# Tuning a minibinder against a PDZ domain

The target is a PDZ domain-containing protein from Aculeata, and its sequence here may be just one domain. PDZ domains typically hold a partner's C-terminal tail in a groove between a strand and a helix. The site here spans such a groove and the neighboring sheet, and the binder has 84 residues.

Target sequence: MSKKALAPRLSRNSFLFDPVDFVFARIVRSIMTSDIKLSRSGDQPWGFRLSGGADFSFPLTVVRVTMGGLAHKAGLQAGDVVIGLNGEPLQQLTHGEAHNRLVNAGNDLELTVVRDLIHKVAK

Starting binder: SKELERAIRKAEKEARKIRREIRKEVKKRGLADRATLSTLVIPVLPVVQFNLLEDDGNTVMQRFQSAEQFVEFIDHYLSTDDRL

The predicted pose of the binder on its target:
């Protein structure tokens, strides 16, 4: 399993290096899993947008986070792969199914996300 | 190792090819003046990062391993408004 590389504010979890850790002059990749909690009242937007899902060739991924919105303040980032909602896995759901689950989840979301941490190692 | 360096160069070359293909699709959709494309090598995986500046100042970011993935993403993104 990989070592911690860091999203500085989300490093509750260890990281998983890919099978090939490149200790070379270019890139080190780390993977971090994190739980991100969002709370709101009323119908205020969460402030993020997803793409992907089981009906796409790529997983459910955050592609946009509104600056200053609830998701932004909670630490959600573009590029995060969403794998869970309130303890339930989302990986098998189509885009529409996942979206519907999120819309219907009420005013407390706990998102489980996987984040690639890409670091350039000094030459 | 020279084998690893060769694999990285191959991945870089492939990422540049993917970027050229994605740039054509960006132009077709009128996004060229708001989008940027970057190549990345994530341990020998060729990846192109796409960034799109939206009218409200926020940025879309997604990474693609092929032009086909980009087309699937961008056509859905432009045809829906499923913000959360």
């Amino acid at each position: 399993m990989s070592k911690k590389a860091l999203a500085p504010r989300l490093s509750r979890n260890s990281f998983l290096f890919d099978p090939v850790d490149f200790v070379f002059a270019r890139i080190v990749r780390s993977i971090m899993t994190s739980d991100i909690k969002l709370s709101r009242s009323g119908d205020q937007p969460w402030g993020f947008r997803l793409s992907g899902g089981a009906d796409f060739s790529f997983p459910l991924t955050v592609v946009r986070v509104t600056m200053g919105g609830l998701a932004h303040k909670a630490g959600l980032q573009a590029g995060d792969v969403v794998i869970g909602l309130n303890g339930e896995p989302l990986q098998q759901l189509t885009h529409g199914e996942a979206h519907n689950r999120l819309v219907n989840a009420g005013n407390d979301l706990e998102l489980t996300v996987v984040r690639d941490l890409i670091h350039k190692v000094a030459k | 190792s020279k084998e690893l360096e060769r694999a990285i160069r191959k991945a870089e070359k492939e990422a540049r090819k993917i970027r050229r293909e994605i740039r054509k699709e960006v132009k077709k959709r009128g996004l060229a003046d708001r989008a940027t494309l970057s190549t990345l090598v994530i341990p020998v995986l060729p990846v192109v990062q796409f960034n799109l500046l939206e009218d409200d100042g926020n940025t879309v970011m997604q990474r693609f391993q092929s032009a086909e993935q980009f087309v699937e993403f961008i056509d859905h993104y432009l045809s829906t408004d499923d913000r959360l």

Every structure and outcome here is computed by a structural model, so the effects are plausible but unmeasured.

At the start, the binder's last residue, L84, lies in the groove. Its second helix rests on target R49, F56 and F58, while its third strand pairs with the target's backbone at V63.

## Q62M

Binder Q62, in the third strand, lies against target T61 and V63. Would you expect Q62M to loosen the binder's hold?

No, the predicted hold tightens, and this design becomes the current lead. The pose shifts, with M62 touching target F58 and T61. A flexible, nonpolar side chain probably suits that aromatic neighbor better than an amide does.

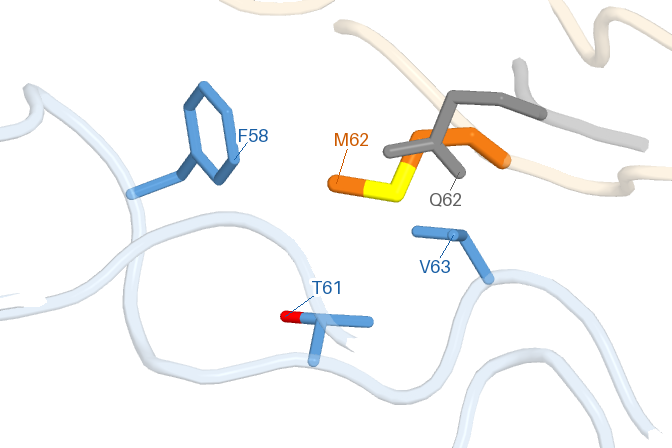
Q62M beside target F58, T61 and V63, with the old side chain gray, the new one orange and target residues blue. Only one of the repeated predictions is pictured each time, with dashes for its possible hydrogen bonds; a bond that most other predictions lack is treated as absent in the text.

## F73V

Binder F73, in the second helix, covers target S51, F58 and V63. Does F73V make a better, worse or equivalent binder?

About equivalent in the model, so the current lead stays. V73 reaches only target F58, but the pose shifts and binder F64 also meets that ring, perhaps compensating.

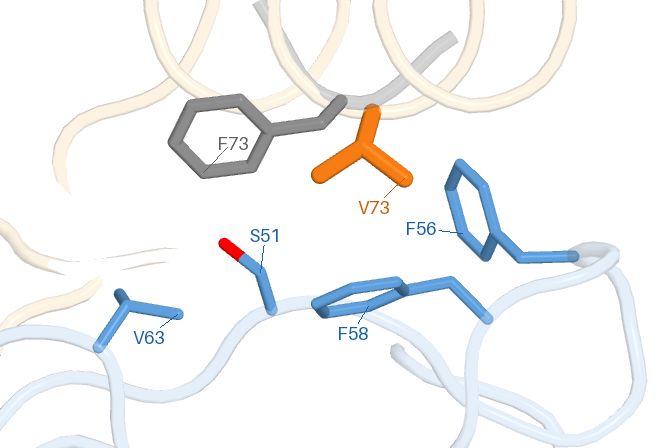
F73V with target S51, F56, F58 and V63.

## T39P, N58E and F73V

Binder T39, in the first strand, has no steady partner. N58, in the third, touches target R64 and T66 and hydrogen-bonds to the M67 backbone, while binder F73 covers the sheet. What do T39P, N58E and F73V do to the interaction?

They are predicted to loosen it greatly and are dropped. No reliable pose emerges, so contacts cannot assign blame.

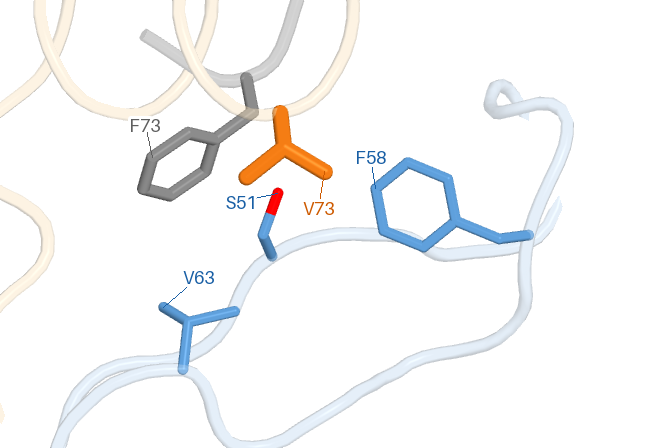
F73V, one mutation in this design, with target S51, F58 and V63.

## V60Y

Binder V60, in the third strand, nestles against target V63 and R64. True or false: would V60Y outperform the current lead?

False, its predicted binding is far worse, and its placement is uncertain. Tyrosine may be too bulky where the two proteins' strands meet.

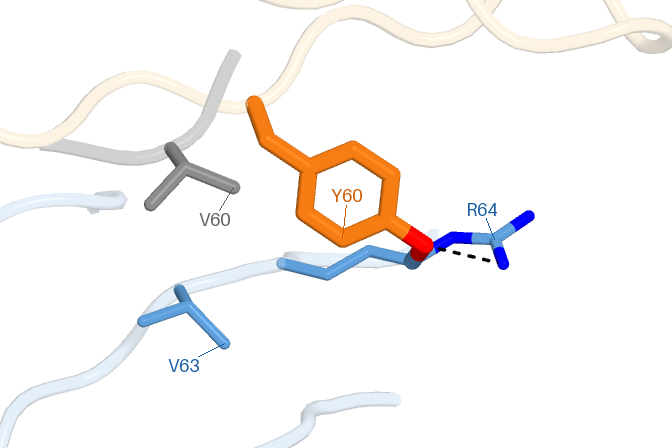
V60Y with target V63 and R64.

## E12K, Q49H and T80G

Binder E12 (first helix) and Q49 (second strand) lack steady contacts. T80, in the tail, hydrogen-bonds to target R49 through both backbone and side chain. After E12K, Q49H and T80G, does the design bind more or less avidly?

More avidly, the model suggests, and all three carry forward. In a shifted pose, G80 keeps the backbone bond, while K12 and H49 find no steady partner. Glycine might help the tail settle, but no single mutation can be credited.

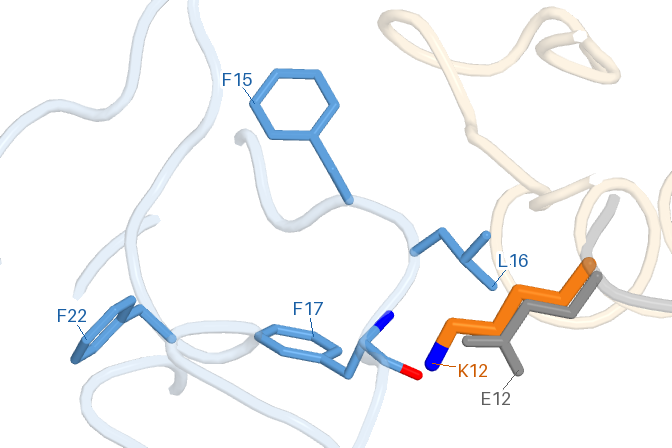
E12K with target F15, L16, F17 and F22.

## N58E

Binder N58 now touches target R64 and bonds to the M67 backbone. Would you expect N58E alone to loosen the hold?

Yes, the predicted hold loosens sharply, and the current lead stands. E58 has no steady contact, the pose moves, and binder D56 loses its salt bridge to target R64. The longer side chain may fit poorly in this version of the binder.

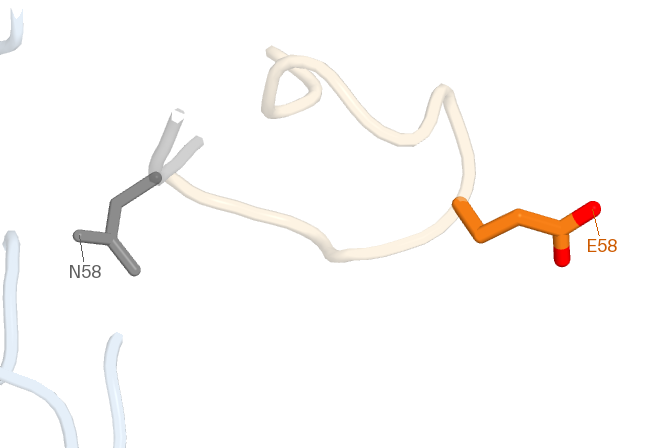
N58E, with the old binder laid onto the new pose and no target residue close enough to draw.

## E54L

Binder E54, in the second strand, forms a salt bridge with target R64. Is E54L better, worse or equivalent?

It is a worse binder by prediction and is set aside. L54 still touches target R64, but the pose shifts and binder N58 loses contact with that arginine. A sizable greasy group may suit this charged spot poorly.

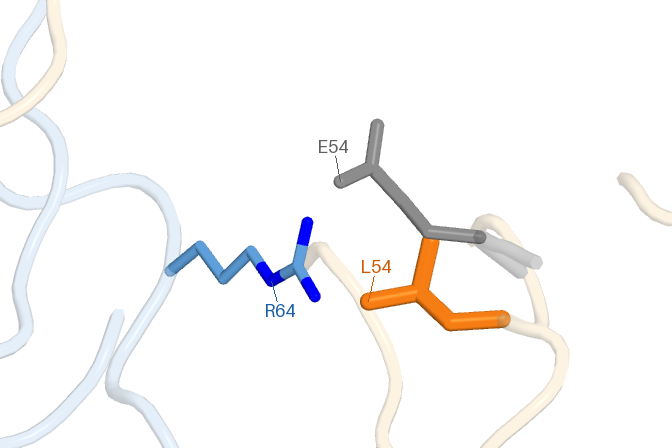
E54L with target R64.

## G80A

Binder G80 bonds through its backbone to target R49. What does G80A do to the interaction?

It loosens the modelled interaction, so glycine stays. A80 makes the same backbone bond, leaving the loss unexplained by contacts.

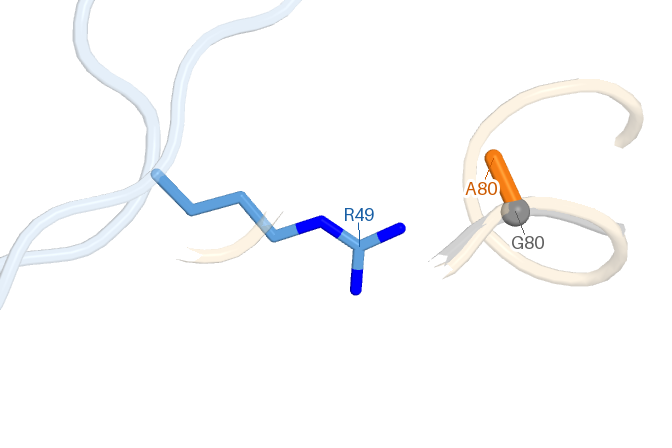
G80A with target R49.

## N58K

Binder N58 still meets target R64 and the M67 backbone. True or false: would N58K beat the current lead?

False, it is predicted to fall far short. K58 finds no steady partner, and as the pose shifts, binder I42 loses its contacts and D56 its salt bridge. Repulsion from target R64 is possible, but glutamate causes similar losses, which suggests a problem of fit.

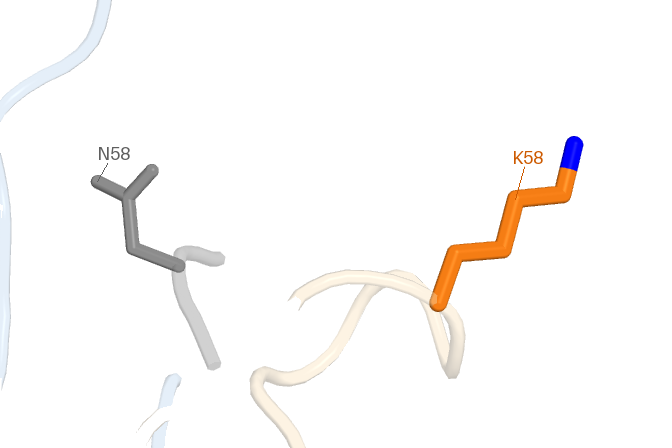
N58K, with the old binder overlaid on the new pose and no target residue near enough to show.

## Y77H, D82N and L84N

Binder Y77, in the second helix, engages target R49 and V63. In the tail, D82 meets target R49, H95 and H99, and L84 sits among target F48, L50, H99 and L102. After Y77H, D82N and L84N, is binding more or less avid?

Far less avid in the model, with no trustworthy pose, so none is kept. Putting an amide in a hydrophobic pocket is one plausible cause, though the mutations are not separated.

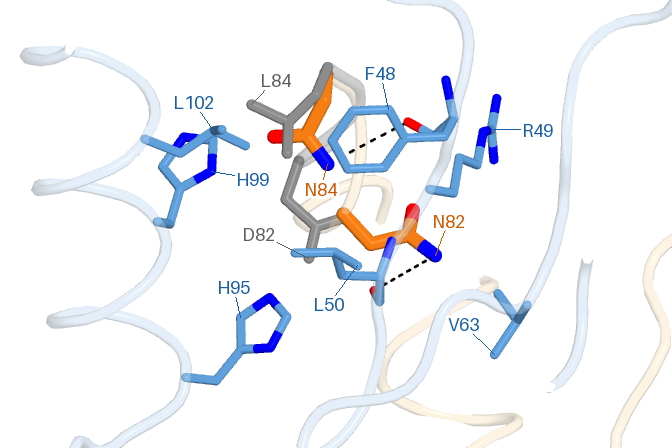
L84N and D82N with target F48, R49, L50, V63, H95, H99 and L102.

## L4Y, I8L and R63L

Binder L4 and I8, in the first helix, have no steady target contact, and R63, in the third strand, only grazes target I118. Would you expect L4Y, I8L and R63L to loosen the hold?

Yes, the computed hold is much weaker, and the design is discarded. The contacts are unchanged and offer no explanation, although the binder's own fold might be disturbed.

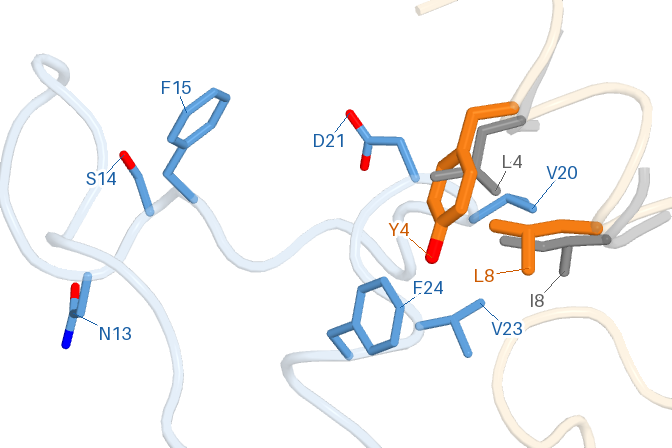
I8L and L4Y with target N13, S14, F15, V20, D21, V23 and F24.

## V41M

Binder V41, in the first strand, leans on target L16. Does V41M give a better, worse or equivalent binder?

Roughly equivalent by prediction, so valine stays. M41 merely brushes target I27, suggesting that this peripheral contact contributes little.

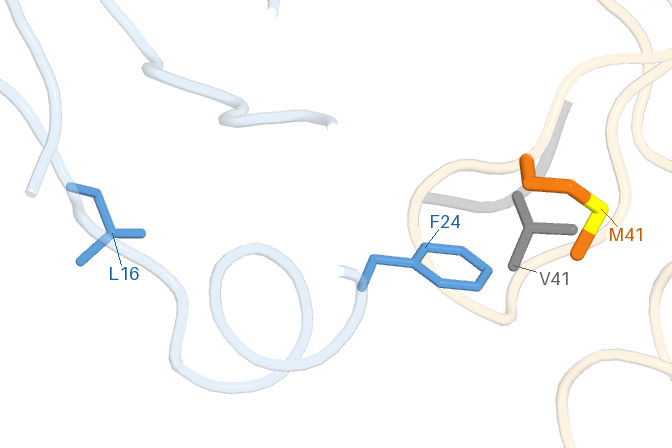
V41M with target L16 and F24.

## L4I, E72M and L84A

Binder L4 has no steady partner, E72 in the second helix touches target F56 and hydrogen-bonds to S57, and binder L84 fills the groove's pocket. What do L4I, E72M and L84A do to the interaction?

They loosen it severely in the model and are dropped. No dependable pose remains. An underfilled pocket, lost hydrogen bonds or both could be responsible.

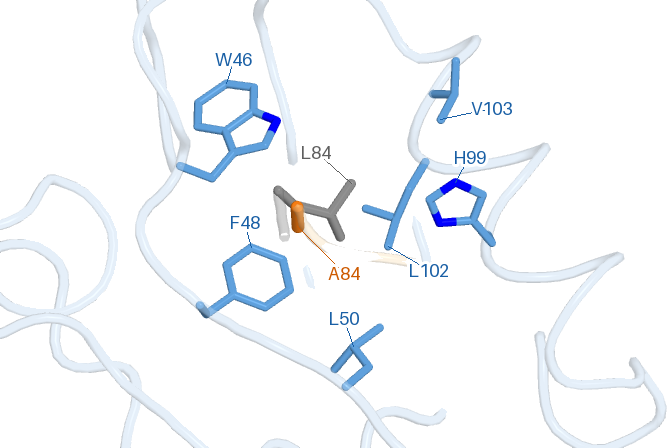
L84A with target W46, F48, L50, H99, L102 and V103.

## E54I, D56K and Y77L

Binder E54 and the nearby loop residue D56 form salt bridges with target R64, while binder Y77 engages target R49 and V63. True or false: would E54I, D56K and Y77L outperform the current lead?

False, predicted binding is far poorer and the pose unresolved. Replacing both acids, one with a positive charge, may repel target R64, but losing the tyrosine could matter too.

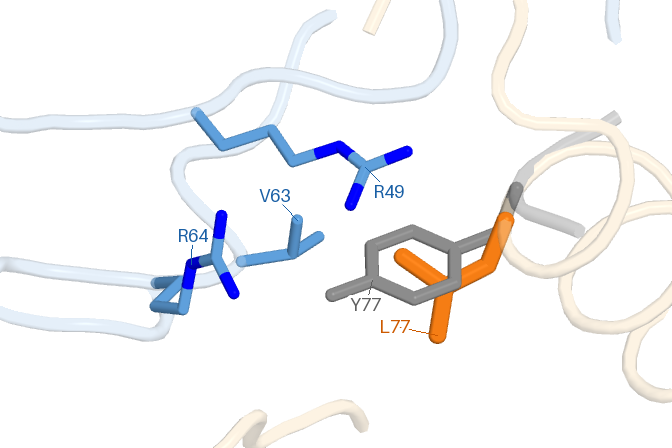
Y77L with target R49, V63 and R64.

## E54T

Binder E54 still pairs with target R64. After E54T, does the design bind more or less avidly?

Apparently neither: predicted binding is about the same, and glutamate stays. T54 hardly reaches target R64, so this salt bridge seems dispensable. The setback with E54L therefore probably reflects leucine itself more than the missing charge.

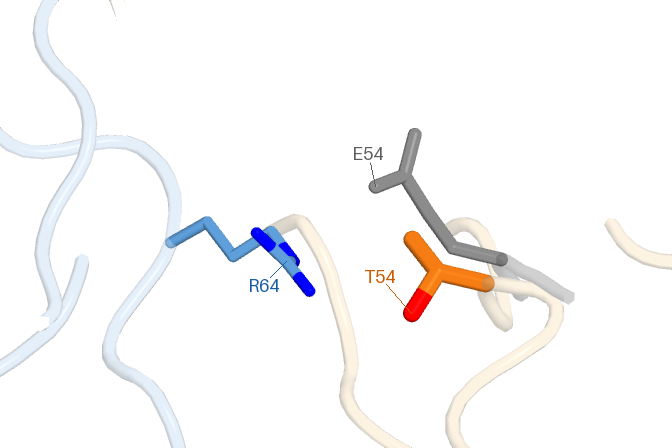
E54T with target R64.

## L84Q

Besides filling the pocket, binder L84 makes backbone hydrogen bonds with target W46 and F48. Would you expect L84Q to loosen the hold?

Yes, it loosens in the model, so leucine stays. Q84 touches target F48 and bonds to H99, but loses the backbone bonds and the contacts with target L50 and L102. A polar end probably cannot seat properly in this greasy pocket.

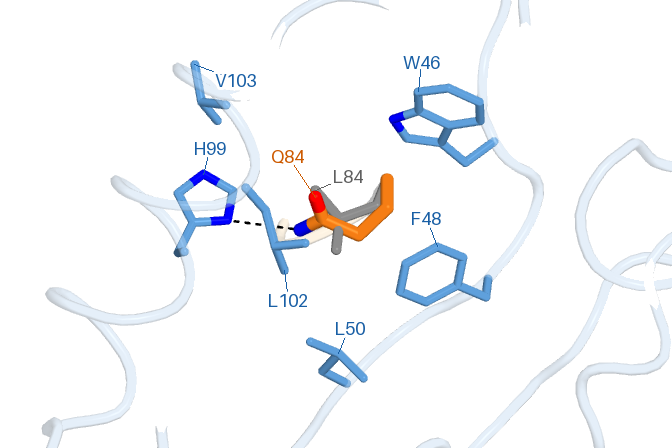
L84Q with target W46, F48, L50, H99, L102 and V103.

## T39P

Binder T39 makes no lasting contact with the target. Is T39P alone better, worse or equivalent?

It is a better binder by prediction and becomes the current lead. P39 also lacks a partner, and the shifted pose parts binder I42 from target R29. Contacts do not explain the gain, though proline may usefully restrict the backbone.

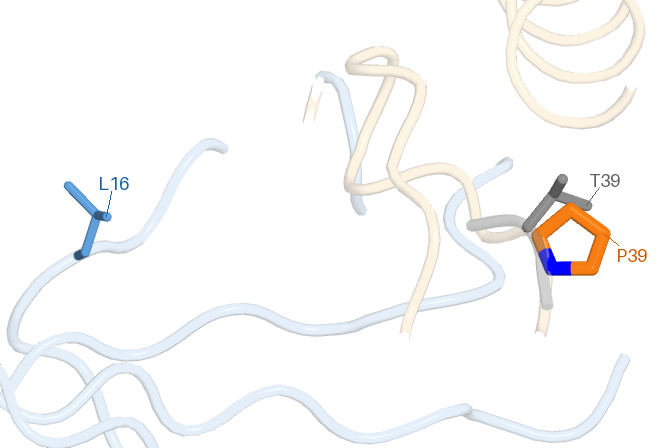
T39P with target L16.

## K12E, P43G and N58E

Binder K12 and the loop residue P43 have no steady contacts, while N58 meets target R64, T66 and the M67 backbone. What do K12E, P43G and N58E do to the interaction?

They tighten the predicted interaction, and all carry forward. E12 skims target K123, G43 has no steady partner, and binder I42 regains target R29 as the pose shifts. This time E58 keeps the asparagine's contacts. Changes elsewhere, perhaps P39 or G43, may let glutamate fit beside the target's arginine.

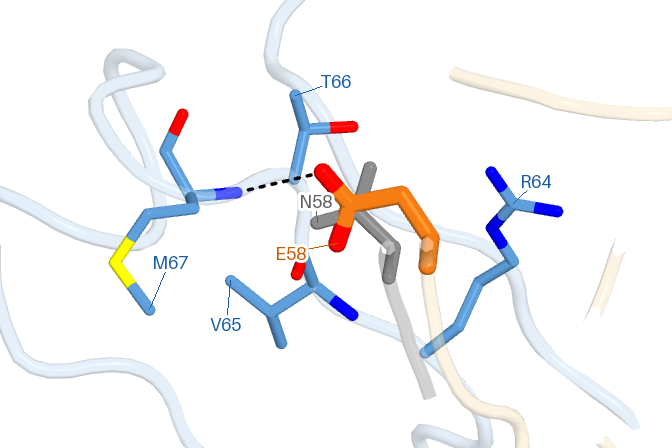
N58E with target R64, V65, T66 and M67.

## E12Q, G80N and D82E

Binder E12 skims target K123, and G80 bonds to target R49. Binder D82 forms a salt bridge with that arginine and engages target H95 and H99. True or false: would E12Q, G80N and D82E beat the current lead?

True, the design is predicted to bind better and is kept. Q12 has no steady contact, and N80 retains the backbone bond. E82 stays with the histidines while binder D81 takes over the salt bridge. This division of labor may help, though no mutation is isolated.

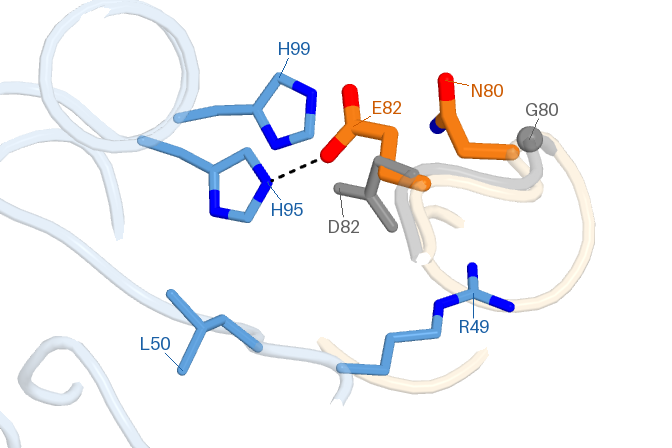
D82E and G80N with target R49, L50, H95 and H99.

## The resulting design

That last design is the best overall and is predicted to bind far better than the start, with a confidently modelled interface. Its net mutations are E12Q, T39P, P43G, Q49H, N58E, Q62M, T80N and D82E.

Final binder: SKELERAIRKAQKEARKIRREIRKEVKKRGLADRATLSPLVIGVLPVVHFNLLEDDGETVMMRFQSAEQFVEFIDHYLSNDERL

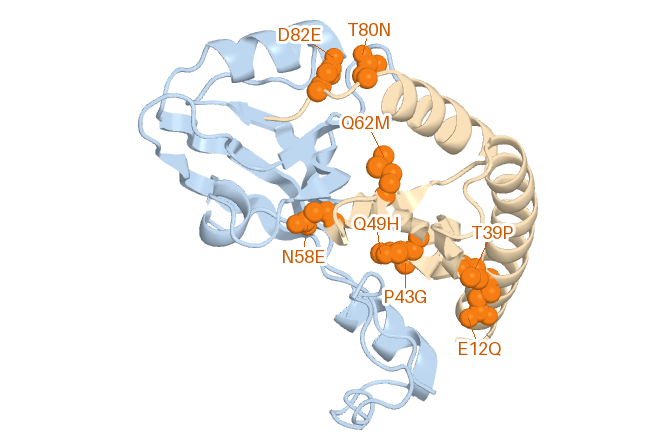
The final complex, with the target pale blue, the binder pale orange and side chains that differ from the start as orange spheres.

## What this target wants

The predictions favor a terminal leucine at binder position 84, with its backbone bonded to target W46 and F48 and its side chain in the hydrophobic pocket. Acids at binder positions 81 and 82 complement target R49, H95 and H99.

Along the sheet, they favor a compact V60, backbone pairing through M61 and a nonpolar M62 on the binder. Its E72, H76 and Y77 supply polar and aromatic contacts, while position 73 tolerates valine. Target R64 is met by acids, including binder D56, although threonine serves at 54. Binder position 58 depends on context, accepting glutamate only alongside other changes.

The predictions argue against a polar residue at binder position 84, tyrosine at 60, leucine at 54, lysine at 58 and alanine at 80. They also caution against treating residues without target contacts as free to change, since mutations there move computed binding in both directions.